The target is a helix-turn-helix protein from Paenibacillus algorifonticola.

Target sequence: MHYSLGKCRLKFHLSERGMTQAEFARRMGYDVRLVSFYATGDRTMPQDVMYSVSRFLGCTMEELYEWDIKRD

Starting antibody Fv, with heavy (HC) and light (LC) chains each numbered sequentially: VH: QVQLQQSGAEVKKPGESLKISCEASGYSFTSLRIGWVRQMPGKGLEWMGIIYFSDSLTRYSPPFQGQVTITADRSITTAYLEWSSLKASDTAMYYCARYQVSPKYAGLDPWGQGTLVTVSS VL: DIQMTQSPDSLAVSLGERATINCESSQTLYNSDVDKNILAWYQQKPGQPPKLLISWASNRASGVPDRFSGSGSGTSFTLTISSLQAEDVAVYYCQQFRKFPRTFGQGTRLEIK

This is the structural model for those sequences.
């Protein structure tokens, strides 16, 4: 039994604090297009990005994603 | 084990300044988020605003924008609610509460005991 | 802003009977990023601070008895007390936190009939 990444929760975390992806990108020094790719799940955050984002948002790295059971 | 301790009741006159506190124990400041809620006598709960200790972001509900100031001291995990000039209409109970957002739980838990502020001539 | 409207404003229910409190939002509270409805319920007993009862529209908070349940989705939500106890006399509030600013319902006073 393995777990895999589910939906990215970045949009939720930003929405509940009233912060746009553009504002978030600016504050983190990230490209806004890359932030959009993370938010939609088109790209997975690398571990160092997950940690940095979790520290900025005041959440755990685990809270940045849903986690799905992989049955294969 | 996690507690919020608010400062004591206040009796003030219109025009005076006031700063009340909410001290959190048992938390890392990086995850701490403190919201403030007003309850006027005999009335319901009103969301005032919030401070995120991780990035010092503050957000106010529109009626309170420019009317109060929310600040924090990260070194003692304490949030503050401040008026520069009190009005009689500021008479109310003021609660602080920790805002929690996790996969299992979301909402205000725990709440402080409340600080009664009375403003009268 | 998302307006939260509770109904009824007050109700009286006999001990052991079912109490139902409704909460309606002016916009959907469903968030597809977390696949949850962004709503909480609170209980405020006389002379006490509020206490969290329900997270995510349906998840009971720690220490909350099973007689309390939350249900609903989208814009319509219900708090149900399946068998009313004397200690359940309180004012009950819903709150949304899907969008800034966060907002509470006006409250529902529950009394013993």

All structures and binding outcomes here are computed predictions, and none has been measured.

## Candidate 1

Two HC swaps go in: D to E at position 55 and R to Y at position 59. HC D55 forms a salt bridge with target R17 and rests against F56, while HC R59 hydrogen-bonds to the target backbone at R17 and G18.

Computed binding goes down, and the starting design stays. The complex is too uncertain to read contacts from, so neither swap can be singled out.

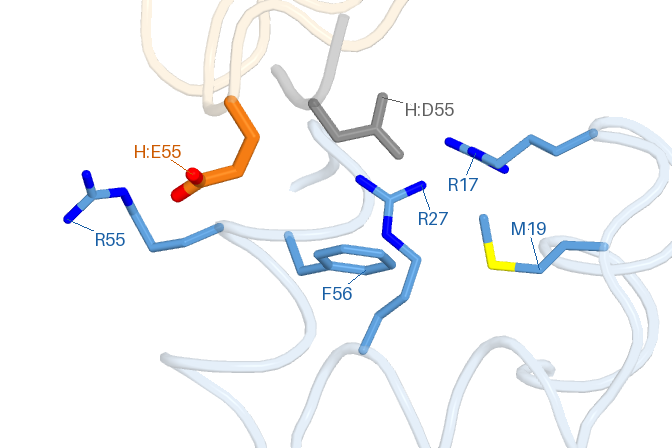
HC D to E at position 55 near target R17, R27 and F56, with the old side chain gray, the new one orange and the target blue. Dashes in these pictures mark polar contacts in a single prediction; a bond that most other predictions lack is treated as absent in the text.

## Candidate 2

HC Q becomes L at position 100, and LC I becomes V at position 38. HC Q100 has no lasting contact with the target, and LC I38 only grazes target F12.

Computed binding holds level, so neither swap is kept. Neither new residue engages the target, suggesting that little is at stake in these changes.

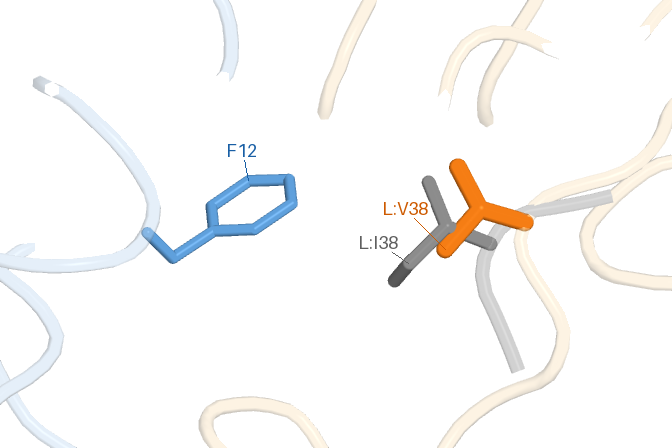
LC I to V at position 38, with target F12.

## Candidate 3

The swaps are HC S to R at position 31 and LC F to L at position 100. HC S31 brushes target G58, and LC F100 brushes target S15 and G18.

Computed binding goes up, and both swaps enter the best design so far. HC R31 lies along target G58 and T60 and forms a salt bridge with E63, a charge beyond serine's reach. LC L100 settles against target R17. Either could account for the gain.

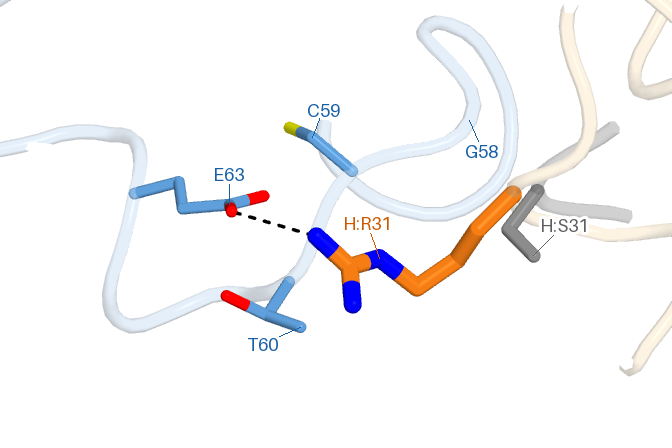
HC S to R at position 31, with target G58, T60 and E63.

## Candidate 4

On the HC, S changes to G at position 54 and Y to L at position 99. HC S54 hydrogen-bonds to the backbone of target F56, and HC Y99 lightly touches target E16.

There is no real change in computed binding, and both swaps are dropped. HC G54 loses contact, while HC L99 leans on target E16. The serine's hydrogen bond may be dispensable, or the swaps may offset each other.

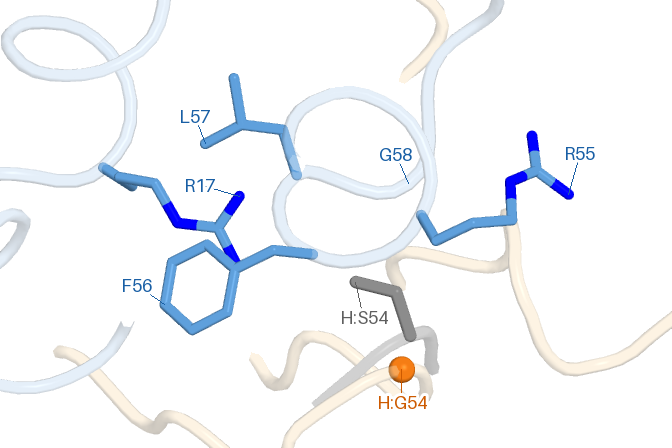
HC S to G at position 54, with target R55, F56 and L57.

## Candidate 5

This candidate combines HC D to T at position 55, HC L to Q at position 57 and LC W to F at position 56. HC D55 pairs with target R17, HC L57 rests on that same arginine, and LC W56 sits against target F12.

Against the best design so far, computed binding goes down, and nothing is kept. HC T55 contacts target F56 without the salt bridge, HC Q57 hydrogen-bonds to the backbone of target R17, and LC F56 only skims target F12. Lost charge pairing and thinner nonpolar contact are both plausible costs.

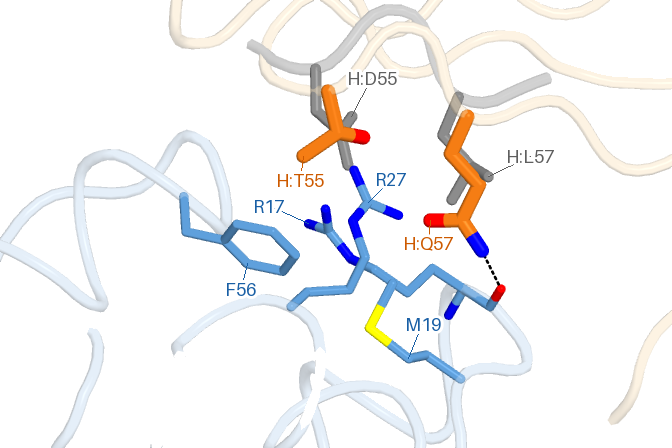
HC D to T at position 55 and L to Q at position 57, with target R17, R27 and F56.

## Candidate 6

The single swap is HC T to Y at position 30. The threonine makes only slight contact with target G58.

Computed binding goes up, making this the best design so far. HC Y30 lies against target R55 and G58. The gain probably comes from reach: a large side chain can cover the arginine's stem and the backbone that glycine leaves exposed.

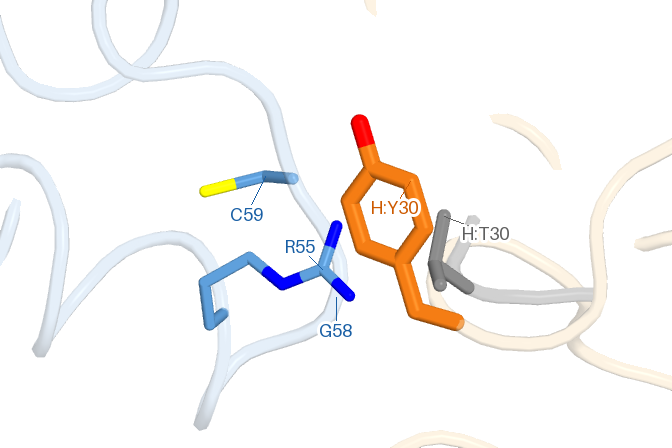
HC T to Y at position 30, with target R55, G58 and C59.

## Candidate 7

HC Q becomes V at position 100, and HC A becomes H at position 106. Neither old residue is in regular contact with the target.

With this pair, computed binding goes up, and both are carried forward. HC H106 hydrogen-bonds to target E16, while HC V100 stays clear of the target. HC R31 loses its contact with target T60, and LC I38 eases off target F12. Another partner for the glutamate is the likeliest benefit, though the valine could help shape the loop.

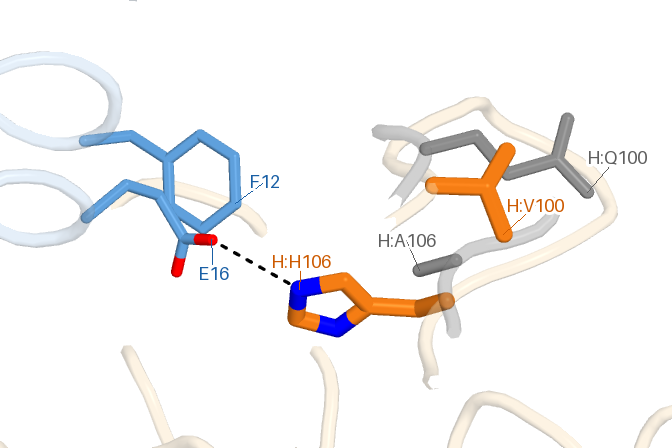
HC A to H at position 106 and Q to V at position 100, with target F12 and E16.

## Candidate 8

The swaps are HC R to L at position 31, LC D to Y at position 33 and LC I to F at position 38. HC R31 forms a salt bridge with target E63. LC D33 contacts target K11 and hydrogen-bonds through its backbone to K7, and LC I38 grazes target F12.

Computed binding goes down sharply, and all are discarded. HC L31 touches target C59 but cannot pair with E63. LC Y33 keeps its backbone bond, spreads over target K7, K11 and F12, and bonds to the C8 backbone. LC F38 meets target F12. Hydrogen bonds from HC R33 to target L57 and from LC S32 to target K7 disappear. The added contact apparently cannot make up for the lost charges and bonds.

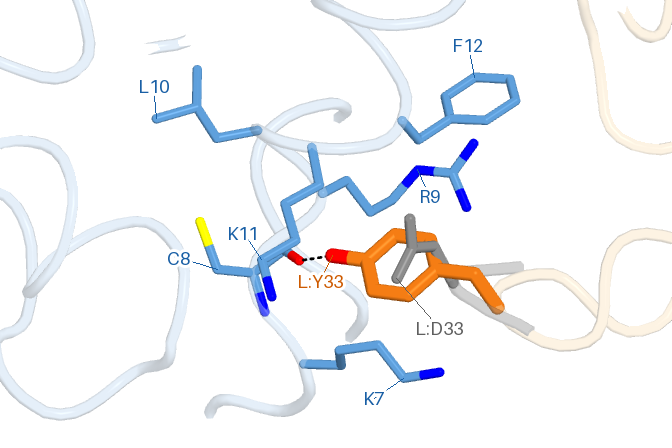
LC D to Y at position 33, with target K7, C8, K11 and F12.

## Candidate 9

Here HC Y goes to R at position 30, HC Y to F at position 105 and LC F to L at position 97. HC Y30 covers target R55 and G58, HC Y105 has no regular partner, and LC F97 brushes target E16.

Computed binding stays about the same, so the best design so far stands. HC R30 still lies against target R55 and adds a hydrogen bond to the C59 backbone, perhaps offsetting repulsion between the arginines. HC F105 and LC L97 behave like their predecessors.

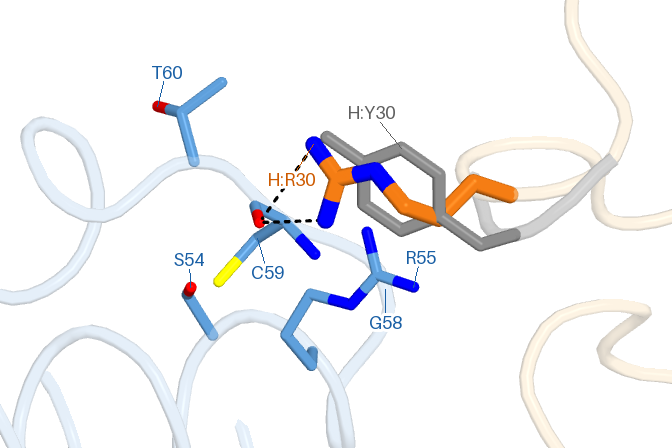
HC Y to R at position 30, with target R55, G58 and C59.

## Candidate 10

The swaps are HC V to I at position 101, LC I to L at position 38 and LC F to L at position 97. HC V101 rests on target F12, while LC I38 and LC F97 lightly touch target F12 and E16, respectively.

Computed binding goes up, and all three join the best design so far. HC I101 reaches both target F12 and E16, while the LC leucines remain marginal contacts. HC R31 regains target T60, and HC R33 loses its bond to the target L57 backbone. Isoleucine's extra carbon may fill the space better, though its effect is not isolated.

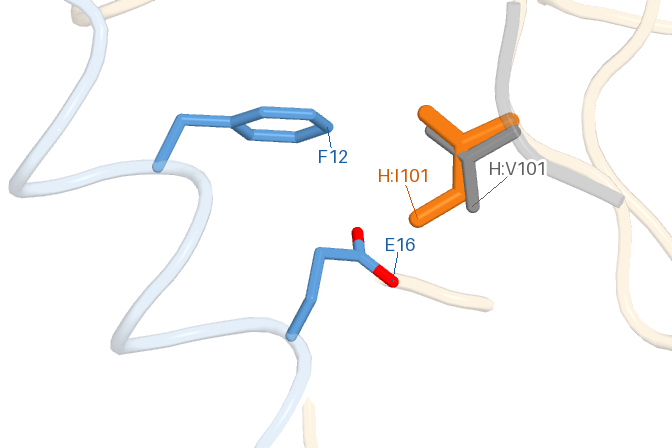
HC V to I at position 101, with target F12 and E16.

## Candidate 11

On the LC, S becomes D at position 32 and R becomes Y at position 102. The backbone of LC S32 hydrogen-bonds to target K7. LC R102 forms a salt bridge with target E16 and bonds to its backbone.

The pair is dropped, as computed binding goes down. LC D32 and LC Y102 preserve the backbone bonds, and the tyrosine rests on target E16. However, the salt bridge is gone, as are the hydrogen bonds from HC Y99 and HC H106 to that glutamate. The arginine probably anchors this polar network.

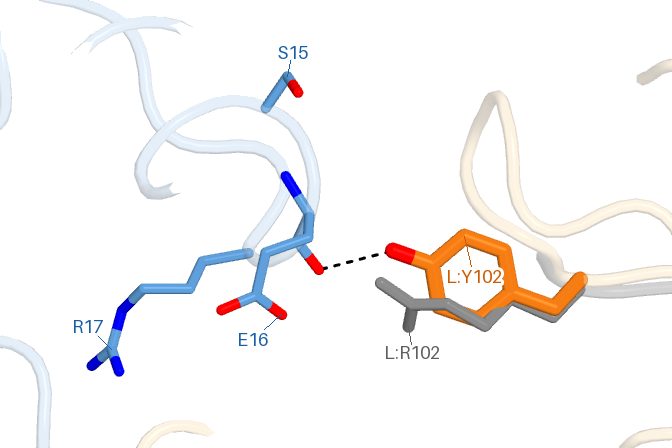
LC R to Y at position 102, with target S15, E16 and R17.

## Candidate 12

LC L changes to I at position 100. In the best design so far, the leucine only skims target E16, R17 and G18.

Computed binding is essentially unchanged, and the leucine stays. LC I100 sits more closely against target R17, but this spot seems indifferent to how the side chain branches.

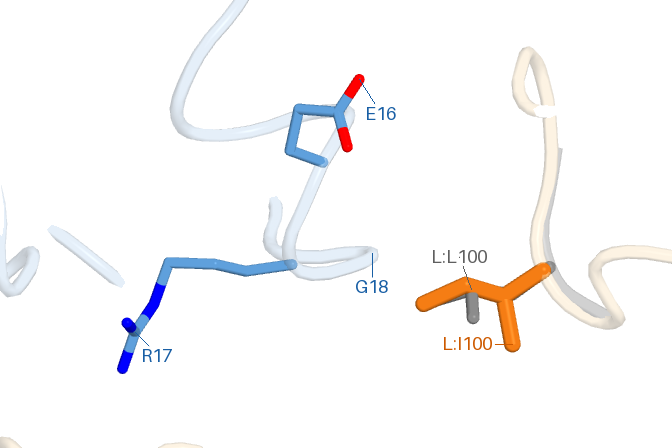
LC L to I at position 100, with target E16, R17 and G18.

## Candidate 13

This candidate has HC Y to F at position 30, LC D to T at position 33 and LC L to Y at position 97. HC Y30 covers target R55 and G58, LC D33 engages target K7 and K11, and LC L97 grazes target E16.

Computed binding goes down, and none is kept. HC F30 retains the tyrosine's contacts and adds target C59. LC T33 leaves the lysines for target R9 and F12, and LC Y97 loses touch. Around target E16, HC Y52 gains contact while HC Y99 and HC H106 lose it. HC R59 also loses a salt bridge with target E23. These scattered polar losses may explain the decline.

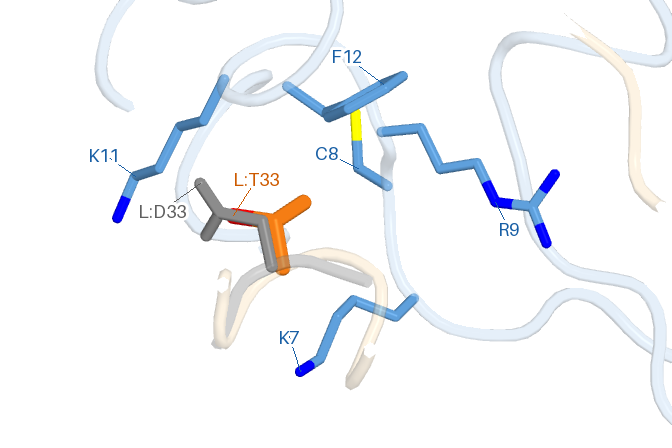
LC D to T at position 33, with target K7, R9, K11 and F12.

## Candidate 14

The swaps are HC Y to I at position 52, LC N to I at position 31 and LC W to E at position 56. HC Y52 hydrogen-bonds to the backbone of target E16 and lies against R17. LC N31 brushes target F12 and S15, and LC W56 brushes target F12.

Computed binding goes down steeply, so all are rejected. HC I52 still meets target R17 but cannot form the hydrogen bond. LC I31 grazes target F12, LC E56 loses contact, and HC R59 no longer pairs with target E23. HC R33 regains target L57 and LC L38 closes on target F12, evidently without compensating. Losing the tyrosine is a plausible cause, though the LC swaps may contribute.

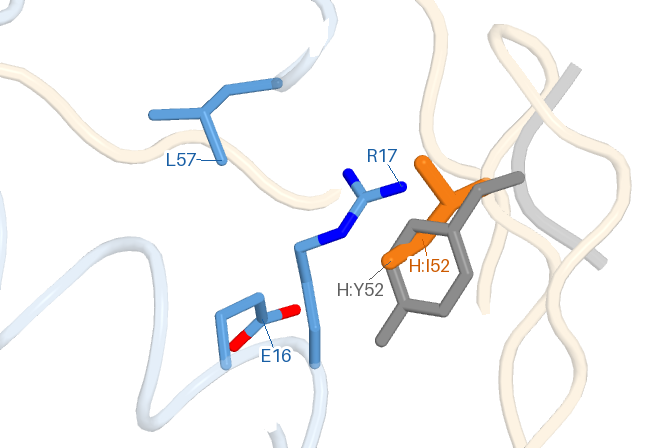
HC Y to I at position 52, with target E16, R17 and L57.

## Candidate 15

HC D becomes Q at position 55, and LC L becomes K at position 97. HC D55 now forms salt bridges with target R17 and R27, while LC L97 lightly touches target E16.

Once more, computed binding goes down, and neither swap stays. HC Q55 turns to target F56 and L57, bonding to their backbone, and LC K97 only grazes target E16. HC R33 sits near the like charge of target R17, HC S54 loses its hydrogen bond, and HC R31 leaves target T60. A neutral amide probably serves the target's arginines poorly. Since the candidate with glutamate also fell, length may matter alongside charge.

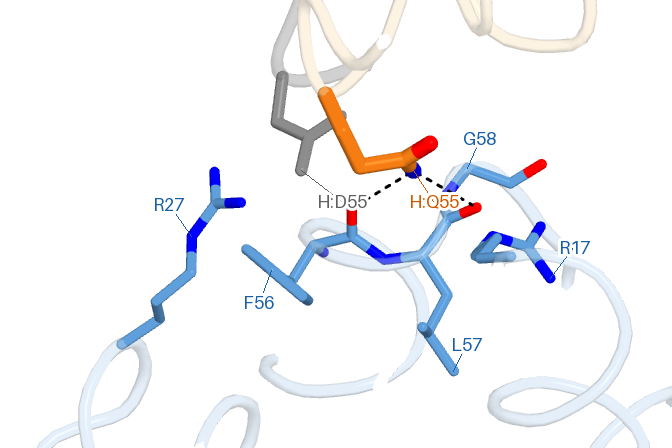
HC D to Q at position 55, with target R17, R27, F56 and L57.

## Candidate 16

The only swap is HC Y to R at position 52. The tyrosine bonds to the backbone of target E16 and rests against R17.

Computed binding goes down by a wide margin, and the tyrosine stays. No reliable arrangement of the complex emerges. The swap removes a well-placed ring and hydroxyl, and likely brings a positive charge close to target R17.

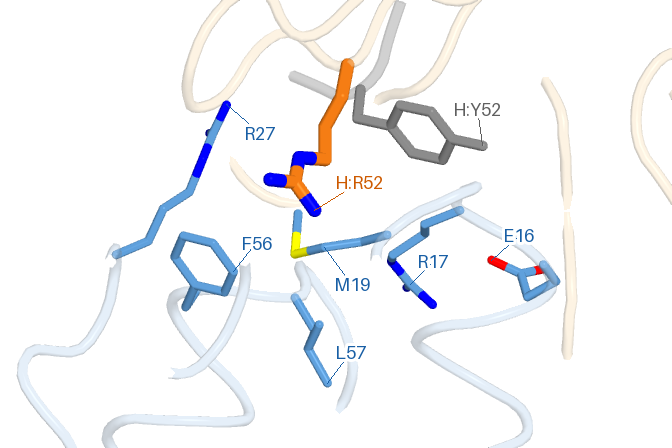
HC Y to R at position 52, with target E16, R17 and M19.

## Candidate 17

HC S changes to A at position 54. The serine hydrogen-bonds to the backbone of target F56.

Computed binding hardly moves, and the swap is not adopted. HC A54 skims target R55 through G58, and HC R59 loses its salt bridge with target E23. As with glycine earlier, the serine's hydrogen bond appears expendable.

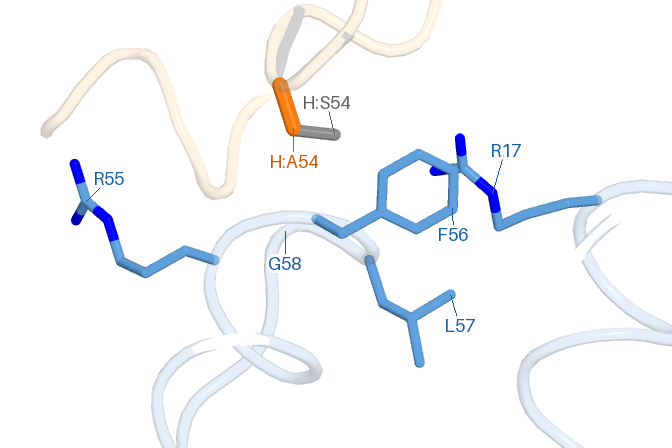
HC S to A at position 54, with target R55, F56, L57 and G58.

## The best design and what the target favors

Candidate 10 is the best overall, with computed binding far above the start and a confidently predicted interface. It carries HC Y30, R31, V100, I101 and H106, plus LC L38, L97 and L100.

Final sequences: VH: QVQLQQSGAEVKKPGESLKISCEASGYSFYRLRIGWVRQMPGKGLEWMGIIYFSDSLTRYSPPFQGQVTITADRSITTAYLEWSSLKASDTAMYYCARYVISPKYHGLDPWGQGTLVTVSS VL: DIQMTQSPDSLAVSLGERATINCESSQTLYNSDVDKNLLAWYQQKPGQPPKLLISWASNRASGVPDRFSGSGSGTSFTLTISSLQAEDVAVYYCQQLRKLPRTFGQGTRLEIK

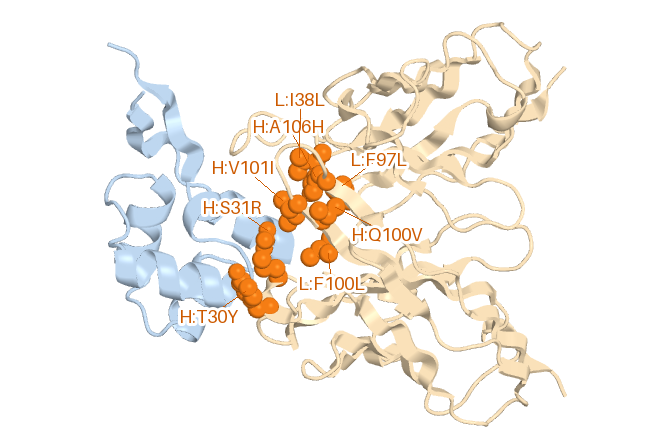
The final complex, with the target pale blue, the binder pale orange and side chains that differ from the start as orange spheres.

The predictions favor an interface centered on target E16 and R17. The glutamate suits a positive charge at LC 102, supported by hydrogen bonds from HC Y99 and HC H106. HC 52 favors tyrosine, which bonds to the target backbone there while covering R17. A short acid at HC 55 pairs with target R17 and R27, with HC L57 and HC R59 contacting the same stretch.

On one flank, the predictions favor a large side chain at HC 30 against target R55, and arginine at HC 31 reaching target E63. On the other, target F12 suits aliphatic partners such as HC I101 and LC V34, while LC D33 sits by target K7 and K11. HC 54 tolerates small residues, and LC 100 accepts leucine or isoleucine.

The clearest thing to avoid is arginine at HC 52. Predictions also disfavor trading the charges at HC 31, HC 55, LC 33 or LC 102 for neutral contacts, although each such swap is tested only alongside others.